# Side-chain edits at a nanobody interface with a calcineurin-like phosphoesterase

The target is a calcineurin-like phosphoesterase domain-containing protein from Alphaproteobacteria. The site combines hydrophobic strand residues with neighboring helices and proline-bearing loops. All structures and binding effects described here are computed, not measured.

Target sequence: MPYHSEVALGAAVEHMKSIGITALVLNGDIADFYAISRWEKAPGKRNFRRELDAVRGLLAWLRQEFPAIPIVFKSGNHEERWKHWLWQHAPEISDEPIMGLDNWLHMPQHGIALVEDQRPIMLGKLPVLHGHEKGKGISSPVNQARGAFMRLHHTVLEGHGHRTSGHCEPDMWGSEVFCWSTGCLCDLRPEFARLNKWNWGFATVTVEPDSQFNVENFRITAEGKVRTS

Starting nanobody (VHH): QVQLQESGGGLVQAGGSLRLSCAASGTIGKILNEGWYRQAPGKERELVAGIIFGVGPNYADSVKGRFTISRDNAKNTVYLQMNSLKPEDTAVYYCAVFLMPDSEFIELPAYWGQGTQVTVSS

Numbering is sequential along each chain rather than by an antibody scheme. All edits are to the binder, and each candidate is built from and compared with the working design, the best so far.

Initially, binder Ile106 and Leu108 in CDR3 pair backbone to backbone with the target segment Pro120 to Met122. Binder Asn33 in CDR1 and Asn58 in CDR2 hydrogen-bond to the backbone of target Ala68 and Pro67, respectively.

## The paired backbone and neighboring loops

The first candidate changes leucine 32 to isoleucine, phenylalanine 53 to valine, glutamate 104 to aspartate and leucine 108 to glutamine. With these edits, predicted binding goes down. No reliable pose emerges. Glutamine may be too polar to replace binder Leu108 against target Leu123, though its effect is not isolated.

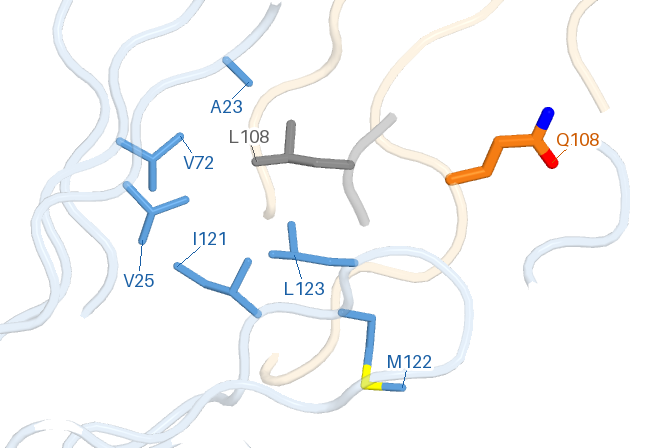
Leucine 108 to glutamine is overlaid on the earlier pose near target Val72, Ile121, Met122 and Leu123, with the old side chain gray, the new orange and the target blue. Throughout, dashed lines are the polar contacts of just the one model drawn; the discussion ignores those that don't recur across predictions.

Changing isoleucine 52 to tyrosine, phenylalanine 53 to glutamate, phenylalanine 98 to serine and phenylalanine 105 to tyrosine produces weaker predicted binding. The binder cannot be placed with confidence. Tyrosine 52 may crowd target Arg63, Ala68 and Gly111, while serine lacks the ring that rests on target Pro70.

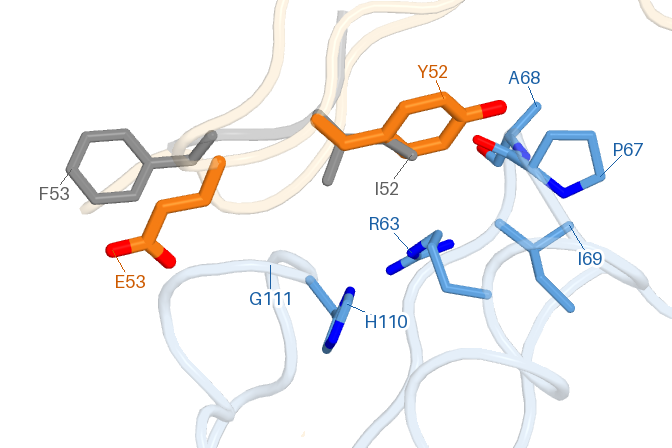
Isoleucine 52 to tyrosine and phenylalanine 53 to glutamate are overlaid on the earlier pose near target Arg63, Ala68 and Gly111.

The modeled complex suggests that changing asparagine 33 to serine, isoleucine 52 to valine, glycine 54 to serine and glutamate 107 to proline tightens binding greatly. Binder Ser54 gains a hydrogen bond to the backbone of target Pro108, and the smaller Val52 keeps isoleucine's packing partners. Binder Pro107 only grazes target Met122 but may stiffen the paired backbone. Together these changes apparently outweigh losing the bond from position 33 to target Ala68 and the contact of binder Pro109 with target Val207. All four edits enter the working design.

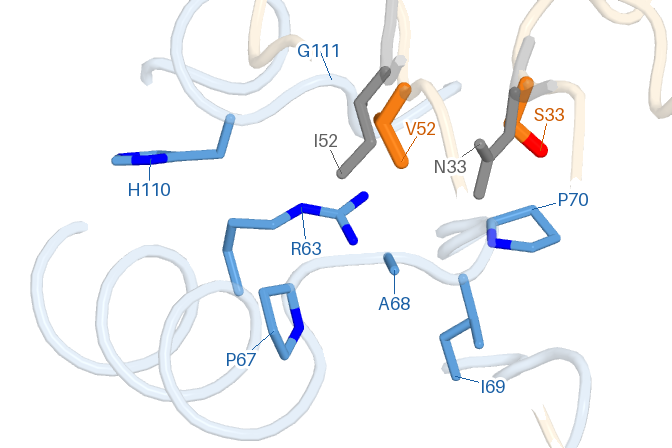
Isoleucine 52 to valine and asparagine 33 to serine appear with target Arg63, Ala68, Pro70 and Gly111.

## CDR1, CDR2 and the target loop around Pro70

After changing serine 33 to threonine, glycine 50 to arginine, serine 54 to proline and aspartate 102 to glycine, the nanobody is expected to bind far more weakly. Its placement is uncertain. Proline cannot donate serine's hydrogen bond to target Pro108, and arginine may not fit beside target Ala68.

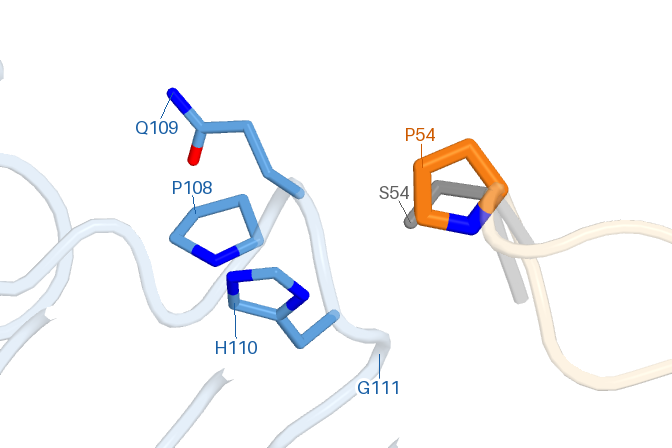
Serine 54 to proline appears with target Pro108 through Gly111.

The candidate changing serine 33 to leucine, phenylalanine 53 to aspartate, serine 54 to alanine and glutamate 104 to aspartate loses much predicted strength against the working design. No dependable complex results. Alanine lacks the hydroxyl that bonds to target Pro108, which is one plausible contribution.

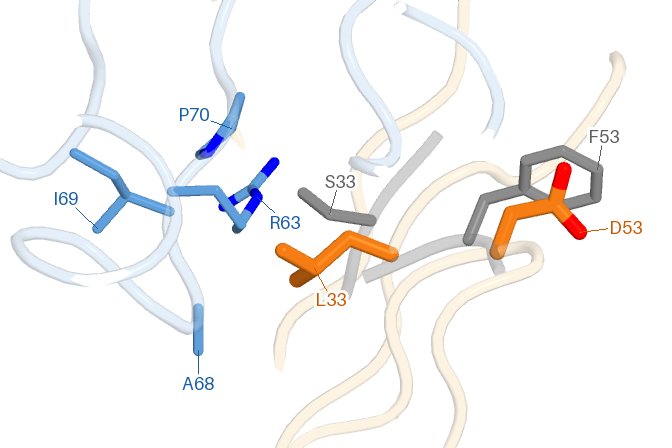
Serine 33 to leucine and phenylalanine 53 to aspartate appear with target Arg63 and Ala68 through Pro70.

If the edits are glycine 50 to arginine, asparagine 58 to aspartate, phenylalanine 98 to tyrosine and aspartate 102 to asparagine, predicted binding falls sharply. The new contacts cannot be assigned. Arginine may again crowd target Ala68, and tyrosine adds a hydroxyl to a ring that serves a nonpolar contact with target Pro70.

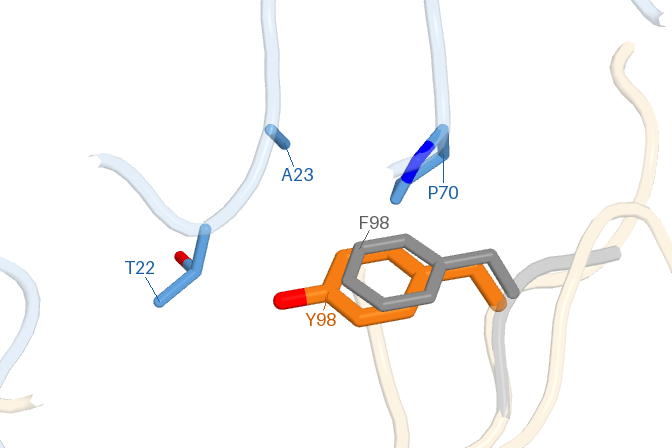
Phenylalanine 98 to tyrosine is overlaid on the earlier pose near target Thr22, Ala23 and Pro70.

Changing leucine 32 to serine, glycine 50 to valine, asparagine 58 to leucine and proline 107 to leucine produces much weaker computed binding. The pose shifts: binder Leu107 lies against target Ala23, Pro70, Val72 and Leu123 and pairs with the Met122 backbone. Binder Val50 meets target Ala68, but binder Leu47 and Val52 lose it. Position 58 also loses its hydrogen bond, and position 32 leaves target Ala113. The new packing apparently cannot repay these losses.

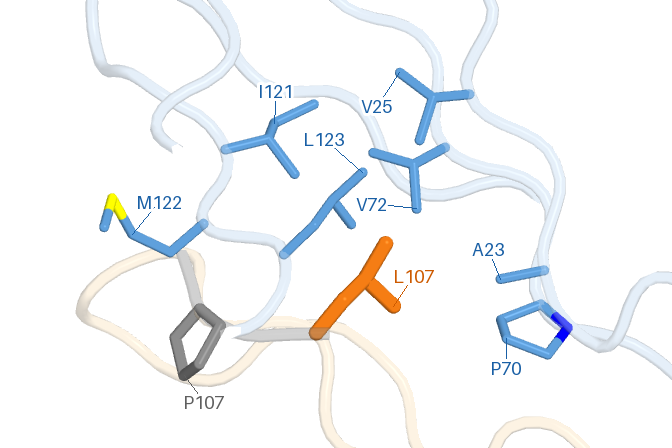
Proline 107 to leucine appears with target Ala23, Pro70, Val72, Met122 and Leu123.

Modeling suggests that changing leucine 32 to phenylalanine, valine 52 to proline, phenylalanine 98 to glutamate and aspartate 102 to serine loosens binding greatly. Without a trustworthy pose, the reasons are tentative: proline may distort CDR2, and glutamate brings charge to the contact with target Pro70.

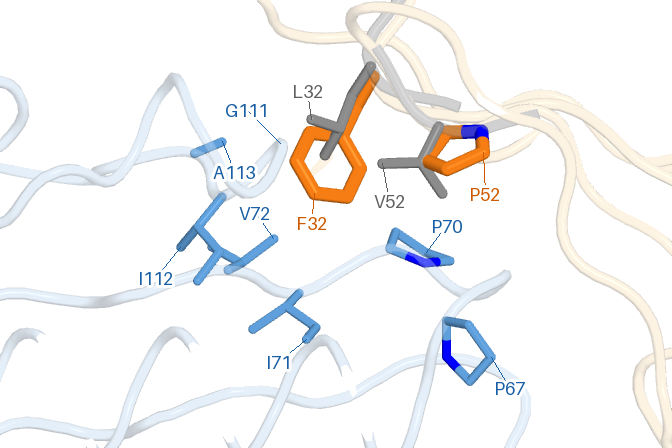
Leucine 32 to phenylalanine and valine 52 to proline are overlaid on the earlier pose near target Pro70, Gly111 and Ala113.

Following the edits valine 55 to phenylalanine, asparagine 58 to glutamate, phenylalanine 98 to isoleucine and proline 107 to threonine, the nanobody is predicted to bind far more weakly. The geometry is unresolved. Phenylalanine could be too bulky against target Arg63 and His110, and removing proline could loosen CDR3.

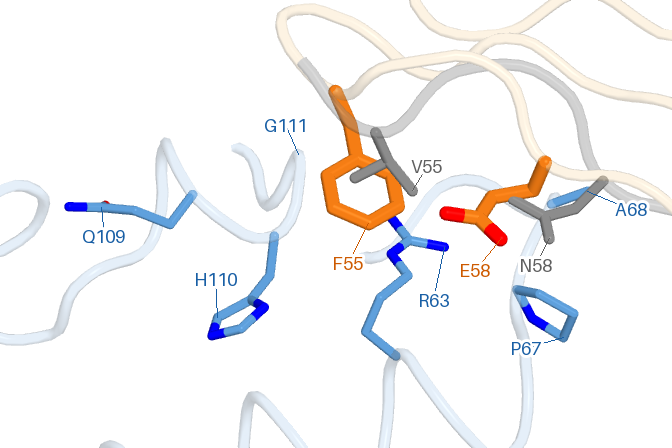
Valine 55 to phenylalanine and asparagine 58 to glutamate appear with target Arg63, Pro67, Ala68 and His110.

The candidate changing isoleucine 28 to leucine, serine 33 to glutamine, asparagine 58 to aspartate and phenylalanine 105 to valine gains predicted strength over the working design. The longer binder Gln33 hydrogen-bonds to the backbone of target Ala68 and lies against Ile69 and Pro70, a plausible but unisolated source of the gain. Binder Asp58 keeps its packing but, lacking asparagine's amide donor, loses the bond to target Pro67. Binder Val105 still covers target Pro120 and Met122, and binder Leu28 makes no lasting contact. All four edits are carried forward.

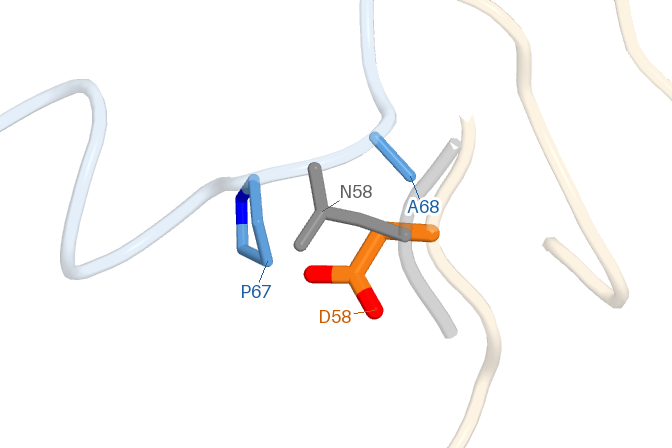
Asparagine 58 to aspartate appears with target Pro67 and Ala68.

If the edits are glutamine 33 to asparagine, valine 52 to isoleucine, phenylalanine 53 to asparagine and valine 55 to glycine, predicted binding drops steeply. Binder Asn33 keeps the hydrogen bond but leaves target Ile69. Binder Ile52 retains only target Arg63, positions 53 and 55 disengage, and binder Pro101 leaves target Ala113 and Val115. The penalty probably reflects packing lost across all three loops.

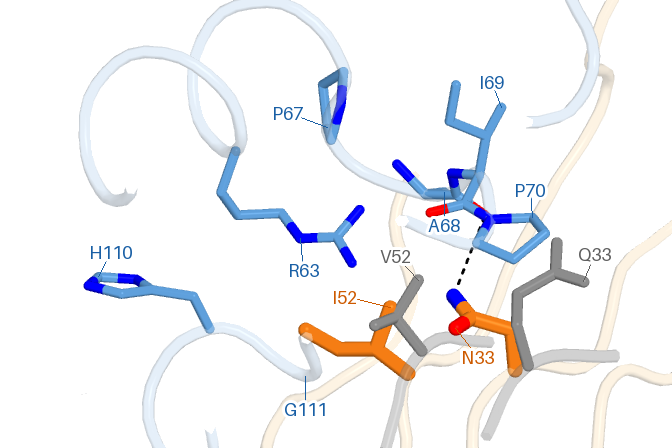
Valine 52 to isoleucine and glutamine 33 to asparagine appear with target Arg63, Ala68, Ile69 and Pro70.

## CDR3 along the target strands and CDR2 at the helices

Changing leucine 32 to arginine, proline 101 to phenylalanine, proline 107 to glycine and leucine 108 to isoleucine produces far weaker predicted binding. No convincing arrangement is found. Removing both prolines may make CDR3 too flexible, and beta-branched isoleucine may fit target Val72, Ile121 and Leu123 less well than leucine does.

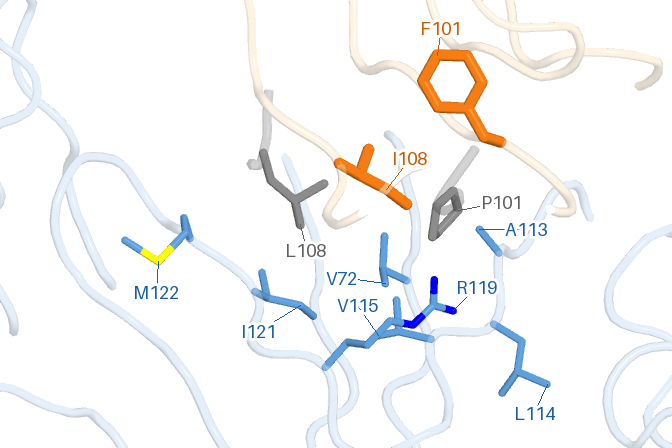
Leucine 108 to isoleucine and proline 101 to phenylalanine are overlaid on the earlier pose near target Val72, Ala113, Val115 and Ile121.

The modeled complex suggests that changing glutamate 34 to methionine, phenylalanine 53 to asparagine, valine 55 to glycine and valine 105 to threonine loosens binding. Binder Thr105, shaped like valine, preserves its contacts, while Met34, Asn53 and Gly55 make no persistent ones. Binder Phe98 and Met100 replace Pro101 against target Ala113 and Val115. Reduced CDR2 packing may contribute, but the contacts single out no cause.

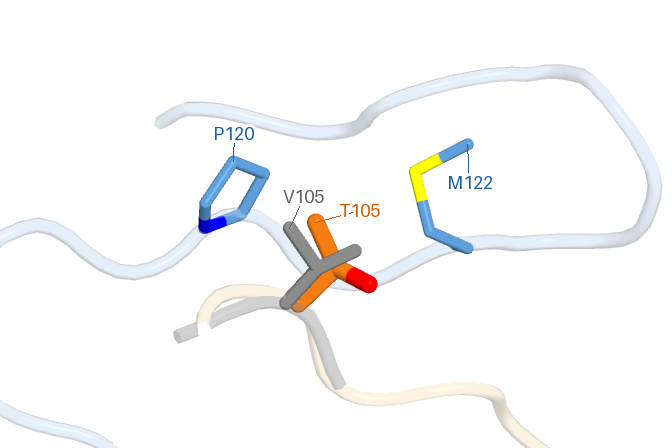
Valine 105 to threonine appears with target Pro120 and Met122.

After changing glycine 50 to leucine, serine 103 to asparagine, glutamate 104 to phenylalanine and valine 105 to leucine, the nanobody is expected to bind much more weakly. Its position is poorly defined. Bulk at position 50 may again crowd target Ala68, and the CDR3 edits could disturb backbone bonding near target Arg119.

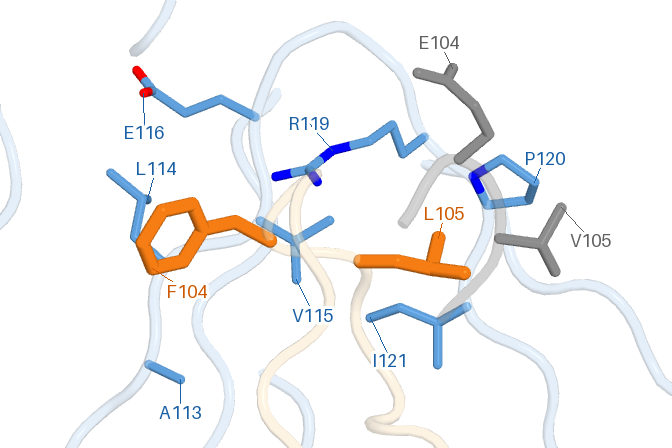
Glutamate 104 to phenylalanine and valine 105 to leucine are overlaid on the earlier pose near target Val115, Arg119 and Pro120.

The candidate changing leucine 32 to isoleucine, serine 54 to glutamine, aspartate 102 to alanine and glutamate 104 to arginine loses a great deal of predicted strength. It yields no credible pose. Glutamine may be too long for serine's bond to target Pro108, and a more positive CDR3 may be repelled by target Arg119.

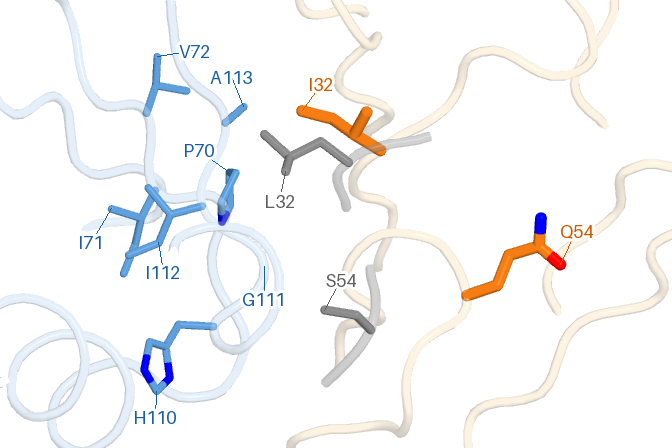
Leucine 32 to isoleucine and serine 54 to glutamine are overlaid on the earlier pose near target Pro70, His110 and Ala113.

If the edits are valine 52 to leucine, serine 54 to tyrosine, proline 101 to tryptophan and proline 107 to phenylalanine, predicted binding goes down. Binder Tyr54 loses the hydrogen bond to target Pro108, binder Leu52 leaves target Gly111, and binder Trp101 finds no steady partner. The gains, including binder Phe107 against target Met122 and a salt bridge from binder Asp102 to target Arg119, apparently do not compensate.

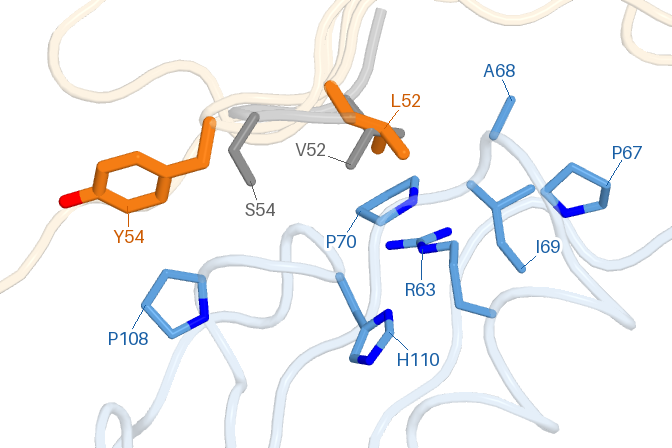
Valine 52 to leucine and serine 54 to tyrosine appear with target Arg63, Ala68 and Pro108.

Changing glutamine 33 to serine, valine 55 to glycine, proline 101 to tyrosine and valine 105 to tyrosine leaves predicted binding about the same. Binder Ser33 bonds to target Ala68 without glutamine's packing, and binder Tyr105 keeps valine's partners. Positions 55 and 101 disengage, among other losses, but binder Phe53 settles against target Gly111, Ile112 and Ala113. That may compensate, an option missing from the earlier Gly55 candidates, which both lack Phe53. The edits are not kept.

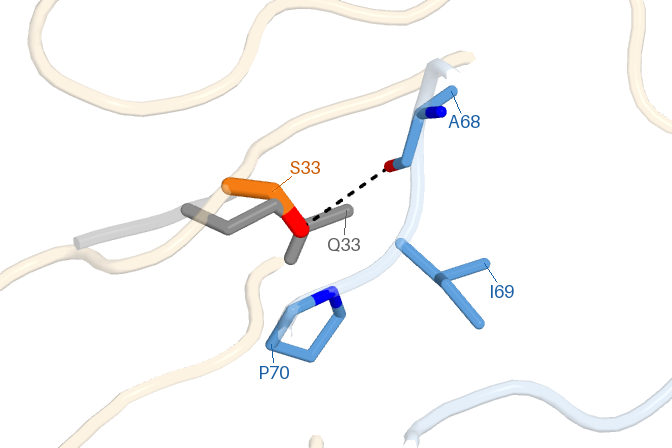
Glutamine 33 to serine appears with target Ala68, Ile69 and Pro70.

## The interface as a whole

The best design is the working design formed by the third and tenth candidates. It differs from the start at Leu28, Gln33, Val52, Ser54, Asp58, Val105 and Pro107. Its predicted binding is far stronger than the starting design's, and its interface is modeled with moderate confidence.

Final sequence: QVQLQESGGGLVQAGGSLRLSCAASGTLGKILQEGWYRQAPGKERELVAGIVFSVGPDYADSVKGRFTISRDNAKNTVYLQMNSLKPEDTAVYYCAVFLMPDSEVIPLPAYWGQGTQVTVSS

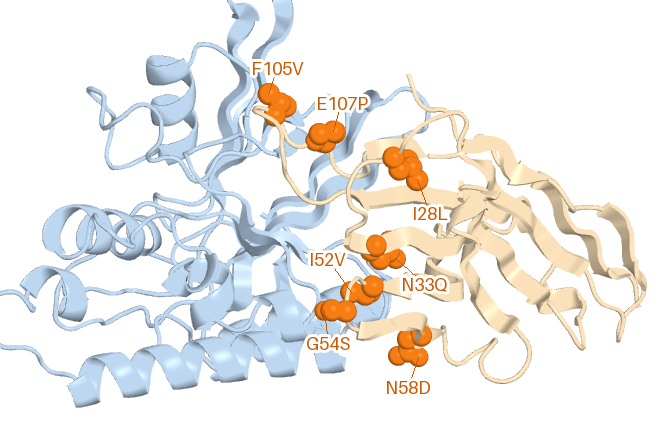
The final complex shows the target in pale blue, the binder in pale orange and side chains differing from the start as orange spheres.

Because the edits come in groups, preferences at single positions are inferences. In CDR3, the predictions favor hydrophobic Ile106 and Leu108, which pair with the backbone of target Pro120 to Met122 and cover target Val72, Val115, Ile121 and Leu123. Proline suits the binder position between them, while position 105 reaches the same partners with either small branched or aromatic side chains.

At the target loop from Pro67 to Pro70, the predictions favor binder Phe98 and a hydrogen-bond donor at position 33, such as glutamine. In CDR2 they favor compact, nonpolar Val52, a small donor at 54 for the backbone of target Pro108, and hydrophobic packing from binder Val55 or Phe53.

The predictions disfavor candidates that add a side chain at binder position 50, remove Phe53 and Val55 together, or replace Leu32, Ser54, Phe98 or Leu108. They also disfavor those that alter acidic binder Asp102 or Glu104 near target Arg119. Overall, they favor preserving backbone hydrogen bonds and close packing over adding bulk that displaces existing contacts.